# Mutating a nanobody against the copper chaperone PCu(A)C

The target was the copper chaperone PCu(A)C from Sphingomonas: MRFFSLLALPLLATAAAPAQGPAVHVTGWARATVPGQTGSAAYLSIHNGQRTADRLLAVATPAAAKATIHTTSTAGGVVRMRAAGPLPVGAGQMVEMKPGGMHVMLTGLKAPLRVGQQLPLTLRFQRGGLVRTSVPISLEGGGGGHRH

The starting binder was a 125-residue nanobody: EVQLQASGGGFVQPGGSLRLSCAASGYLFRYLDIGWFRQAPGKEREFVSAISGRSGSLTYYADSVKGRFTISRDNSKNTVYLQMNSLRAEDTATYYCAPGPDVGIIRLLGFYKYWGQGTQVTVSS

This is the structural model for those sequences.
């Protein structure tokens, strides 16, 4: 009779990443338009609730032909606007967009953006995947609604 | 079609001053980011200055006008002003005002299509 030595396989400690709620939380607002405007801006607040960094790769909305992230910079007193590449969002980081700074530029609006409506957005994150949200369309920032 | 109304142009000597006004009716005007633009004959329209809506806390100037021009607003009068000091012959142009999507990108033309007649500024020696 042969002795079979069963090598006990070590229990794989499956430290699977916890299946938490949304990896990234997105809020914000979009600027309402007046007649004659063909573009607008949205200002997002992005919170990465995970312990790992992520990157926002793309933004889309059915309300516009394009939605692109733009930044401003100042060099020698000159304000410059440029399309940003993928936006890094560090572990636990909150990235806030504000008028005159970073924003989502909306071009080719399919209809006016009216106060009281919601702007649907889809954000594609490298790690967090697709995040679908909507933001209020308003006249001024700060989402004003929590105070009122 | 809604148009912002630019006014206050005139004929001045070099070193003189003028104040332009941009106005419209309705409460929405105080929330708009407003830009000033100018166009000389045979040249493209160019950005001059911009102010953010409501408080007007953000202001921007083209390099050619920094230190000479001041943008401001009075929301009680639904008016944005451009104070132009130390005027030069190169400031001669038709001046226009327009809303934009964001005060940081308002210098980009093409976000507004209802330009008015503007107001003529002539600086002559």

The site combined a target loop running from T33 to T38, strands carrying R31, Y43, M81, H103 and M105, and a patch at L139 and E140. The nanobody's CDR3 lay across the loop and strands, while CDR1 and CDR2 met the patch. Numbering is sequential along each chain, not by an antibody scheme.

All structures and binding effects were computed, not measured. Each mutant was built on, and compared with, the current lead, the best design up to that point.

## CDR3 against the strands

P101->G removed a CDR3 proline that packed on target S40 and made a backbone hydrogen bond to target R31. Per the model, binding fell sharply below that of the starting design. Glycine kept the bond, and binder L108 reached target M105, but the S40 contact vanished. The proline ring probably both filled space and stiffened the loop.

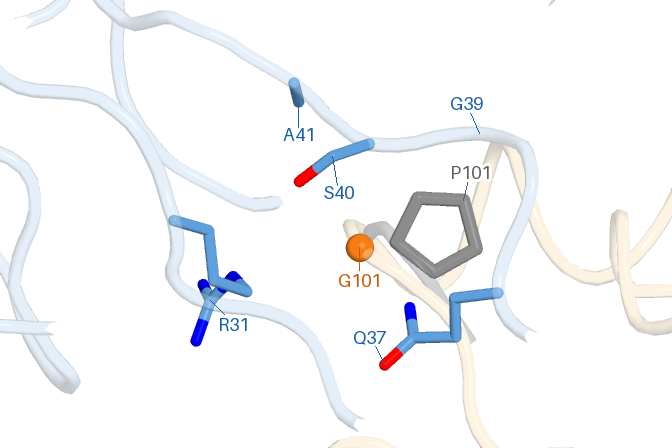
P101->G near target R31, G39 and S40, with the old side chain gray, the new one orange and target residues blue. Only one of the repeated predictions is pictured each time, with dashes for its possible hydrogen bonds; the text goes by what most predictions agree on, which may be fewer bonds.

G104->A and I105->Q came together in CDR3, where the glycine had grazed target T72, M81 and G100 and the isoleucine had packed on target M81, H103 and M105. The pair was a probable improvement and became the current lead. Alanine packed on target T72 and G100, while glutamine kept the isoleucine's contacts and added hydrogen bonds to target H70 and H103. An amide plausibly suits this mix of histidines and methionines, though neither mutation was tested alone.

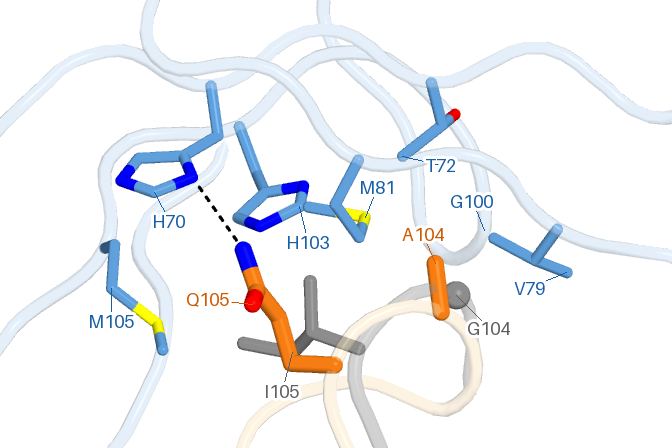
G104->A and I105->Q among target H70, T72, M81, H103 and M105.

D102->Y replaced a CDR3 aspartate that hydrogen-bonded to target Y43 and the target G100 backbone, and lay against target H103. Predicted affinity was greatly diminished versus the current lead. The mutant could not be placed reliably, so its contacts are unknown. A bulky ring may not fit where a short carboxylate did.

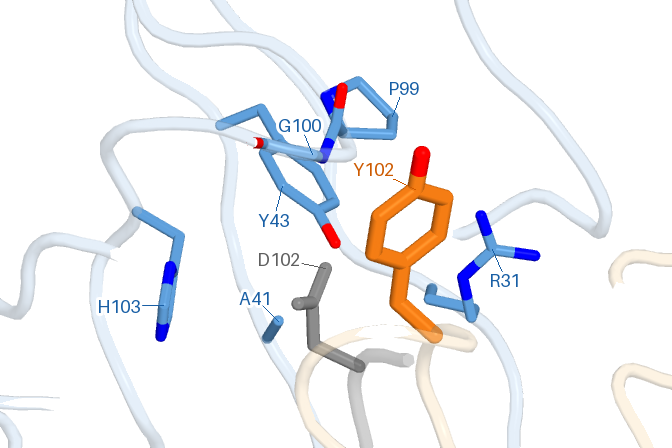
D102->Y near target Y43, G100 and H103.

## CDR1 and the L139 patch

Y31->R changed a CDR1 tyrosine that packed on target L139 and E140 and bonded through its backbone to target R31. Modelled binding dropped steeply. The arginine kept that bond and the L139 contact, and even formed a salt bridge with E140. An exposed charge pair was apparently a poor substitute for a flat ring.

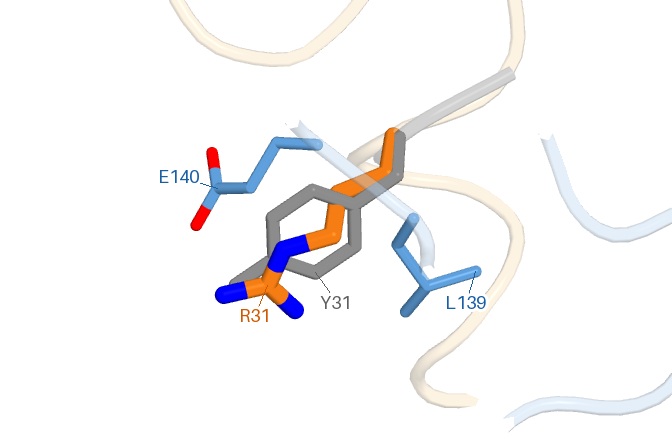
Y31->R beside target L139 and E140.

L28->I altered a CDR1 leucine resting on target V34 and L139. It was a probable gain, and the mutant took over as the current lead. Isoleucine touched the same residues, so the contacts do not explain the result. Its earlier branching might fit these hydrophobic neighbours more snugly.

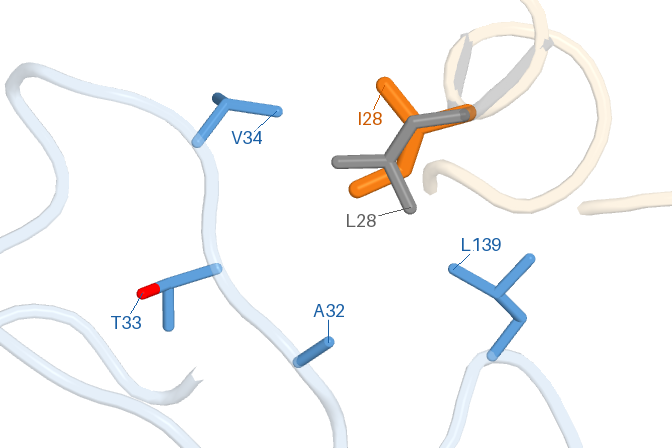
L28->I beside target V34 and L139.

Y31->M returned to the tyrosine lying on target L139 and E140. Affinity was predicted to be far lower than the current lead's. Methionine held on to L139 but lost E140 and the backbone bond to target R31, although binder P99 gained a contact with target V34. Like arginine, it may have been too flexible and narrow to replace a ring.

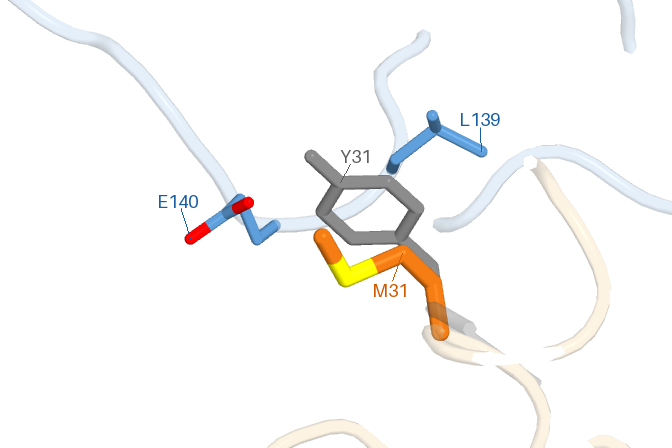
Y31->M beside target L139 and E140.

## CDR3 beside target Q37

G100->L added a side chain to a binder glycine whose backbone hydrogen-bonded to target Q37. In the model, binding moved upward, making this the current lead. The leucine only brushed target R31 and Q37, and the bond was lost, but binder P99 now packed on target V34 and binder P101 on target G39. The benefit was probably indirect, with a less flexible backbone settling its neighbours.

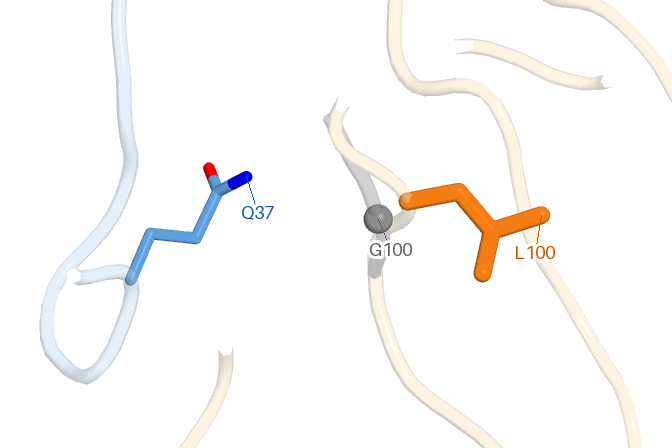
G100->L next to target Q37.

## CDR2 and neighbouring CDR1

R54->S removed a CDR2 arginine that packed against target E140 and formed a salt bridge with it. The change was probably a wash, and the current lead stayed. Serine scarcely reached E140, which suggests the bridge contributed little, as is common for charges exposed to water.

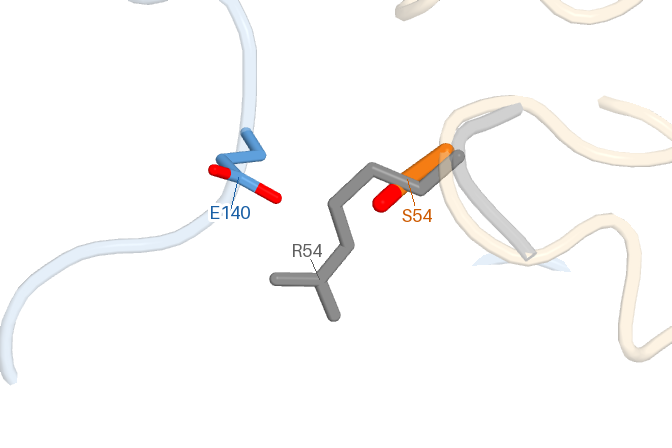
R54->S near target E140.

S55->G changed a CDR2 serine with no lasting target contact. Predicted affinity was about level with the current lead, so the mutation was not adopted. Glycine made no stable contact either, and the position seemed to lie outside the interface.

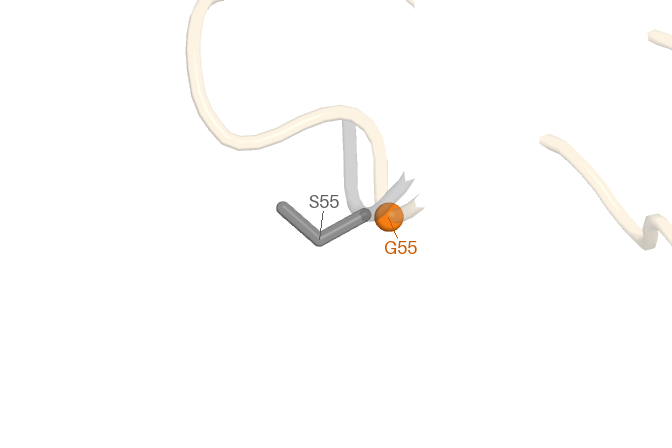
S55->G, with no target residue close enough to draw.

Y31->F took only the hydroxyl from the CDR1 tyrosine on target L139 and E140. Modelled binding moved neither up nor down, and tyrosine stayed. Phenylalanine preserved both contacts and the backbone bond to target R31. Set beside arginine and methionine, this suggests that the aromatic ring mattered and the hydroxyl did not.

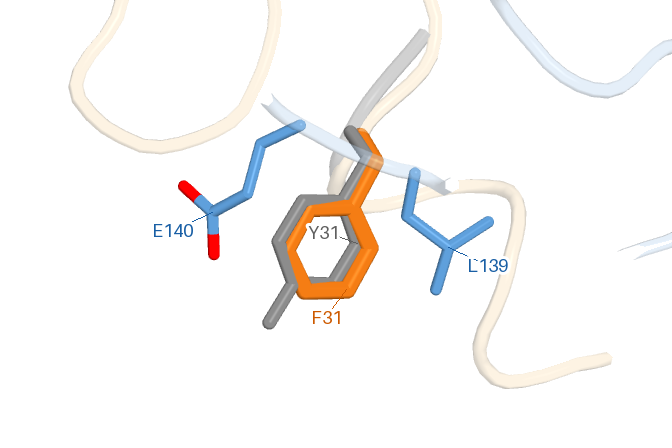
Y31->F beside target L139 and E140.

L58->I altered a CDR2 leucine that only skimmed target P99 and G100. It probably made no real difference and was left out. Isoleucine sat just as loosely, presumably too far away for its shape to count.

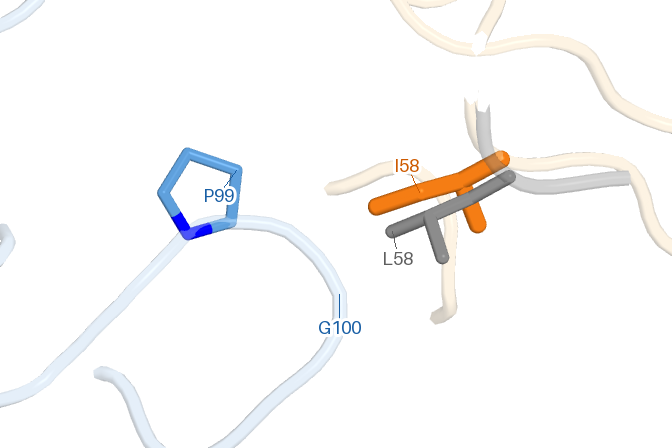
L58->I near target P99 and G100.

## CDR3 along the loop and adjoining strands

F111->I and Y114->R were combined. The phenylalanine had paired backbones with target T38 and packed on target G39, M105 and T107, while the tyrosine had covered target P35 and G36. Predicted affinity was retained, and the current lead stood. Isoleucine lost T107 but added another bond to T38, arginine kept the tyrosine's contacts, and binder Q105 stopped packing on target H103. Small gains and losses may have cancelled.

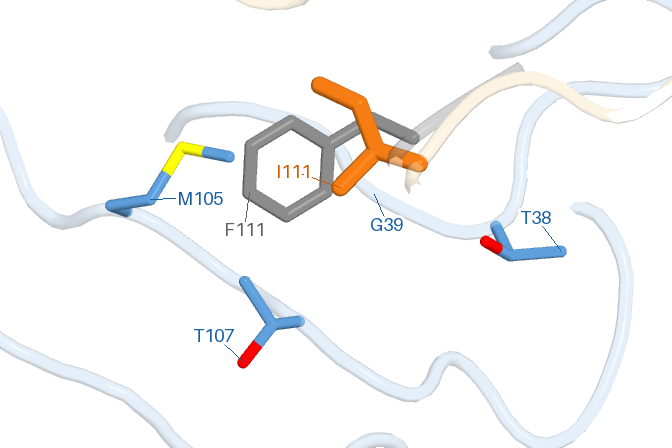
F111->I near target T38, G39, M105 and T107.

Y112->R replaced a tyrosine lying on target G36 and Q37. Per the model, binding went down. Arginine made only glancing contact with the loop, and binder Y114 lost its hold on target P35 and G36. The ring probably covered this exposed backbone and supported its neighbour.

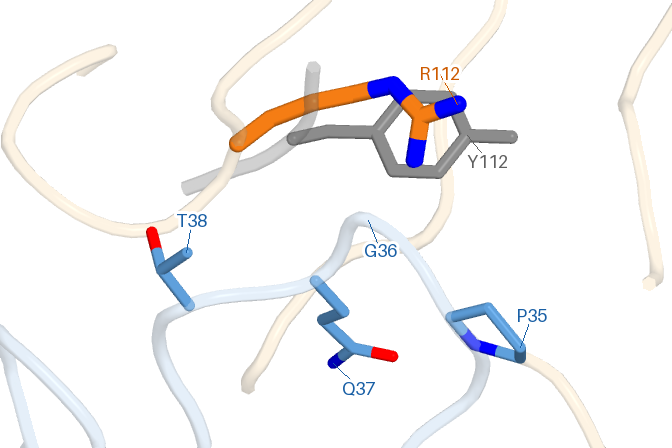
Y112->R along target P35, G36, Q37 and T38.

P99->I exchanged a binder proline that packed on target V34 and Q37. It was a probable impairment. Isoleucine kept Q37 but lost V34, perhaps because proline's fixed backbone had positioned the start of CDR3.

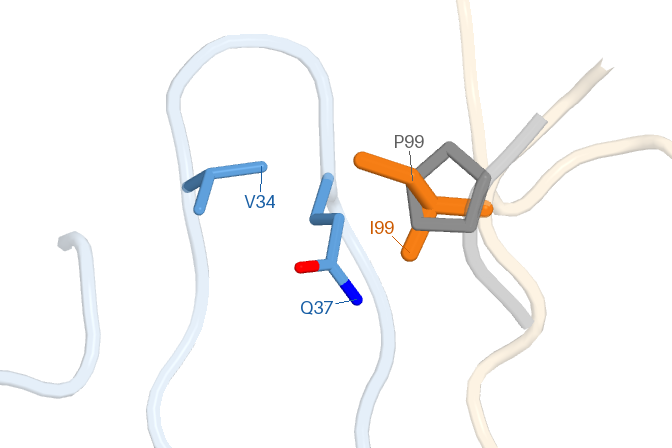
P99->I beside target V34 and Q37.

A104->W and Y114->M changed an alanine resting on target G100 and the tyrosine on target P35 and G36. Predicted affinity was diminished. Tryptophan added contacts with target T72, V79 and M81 and a hydrogen bond to the G100 backbone, while methionine kept the tyrosine's partners. However, binder Y60 lost target V79 and binder K113 stopped packing on target G36. The large ring may have displaced its surroundings, but either mutation could be responsible.

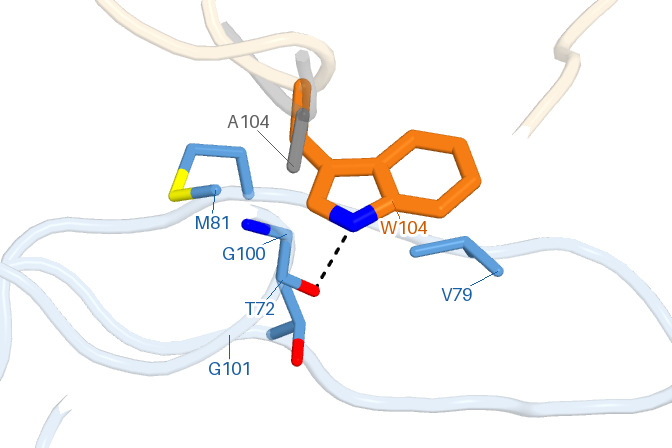
A104->W among target T72, V79, M81 and G100.

F111->N alone replaced the phenylalanine that paired with target T38 and covered target G39, M105 and T107. Modelled binding held roughly steady, and the mutation was not kept. Asparagine lost the packing but preserved the backbone bond. As with isoleucine, the main chain seemed to matter more than the side chain.

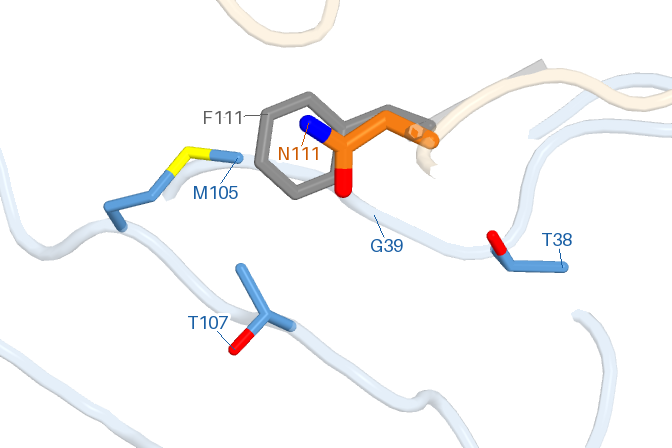
F111->N near target T38, G39, M105 and T107.

## The resulting interface

The best design carried L28->I, G100->L, G104->A and I105->Q. Its interface was modelled with confidence, and it was predicted to bind far better than the start.

Its sequence was: EVQLQASGGGFVQPGGSLRLSCAASGYIFRYLDIGWFRQAPGKEREFVSAISGRSGSLTYYADSVKGRFTISRDNSKNTVYLQMNSLRAEDTATYYCAPLPDVAQIRLLGFYKYWGQGTQVTVSS

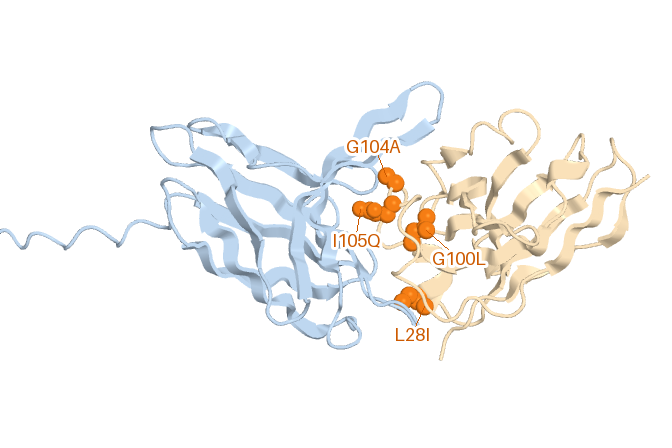
The final complex, with the target pale blue, the binder pale orange and side chains that differ from the start as orange spheres.

## What this target wants

The predictions favor an aromatic ring at binder position 31 against target L139 and E140, with isoleucine at 28 between target V34 and L139. In CDR3 they favor prolines at 99 and 101, leucine over glycine at 100, aspartate at 102 facing target Y43, and tyrosine at 112 on the target loop. Alanine at 104 and glutamine at 105 are favored as a pair, with the amide bonding to target H70 and H103. Binder positions 54, 55, 58 and 111 appear tolerant, though every variant at 111 kept its backbone bond to target T38.

The predictions disfavor replacing the rings at 31 and 112 with flexible chains, giving up either proline, putting a bulky ring at 102, or pairing tryptophan at 104 with methionine at 114. An added salt bridge or extra contacts did not guarantee better predicted binding.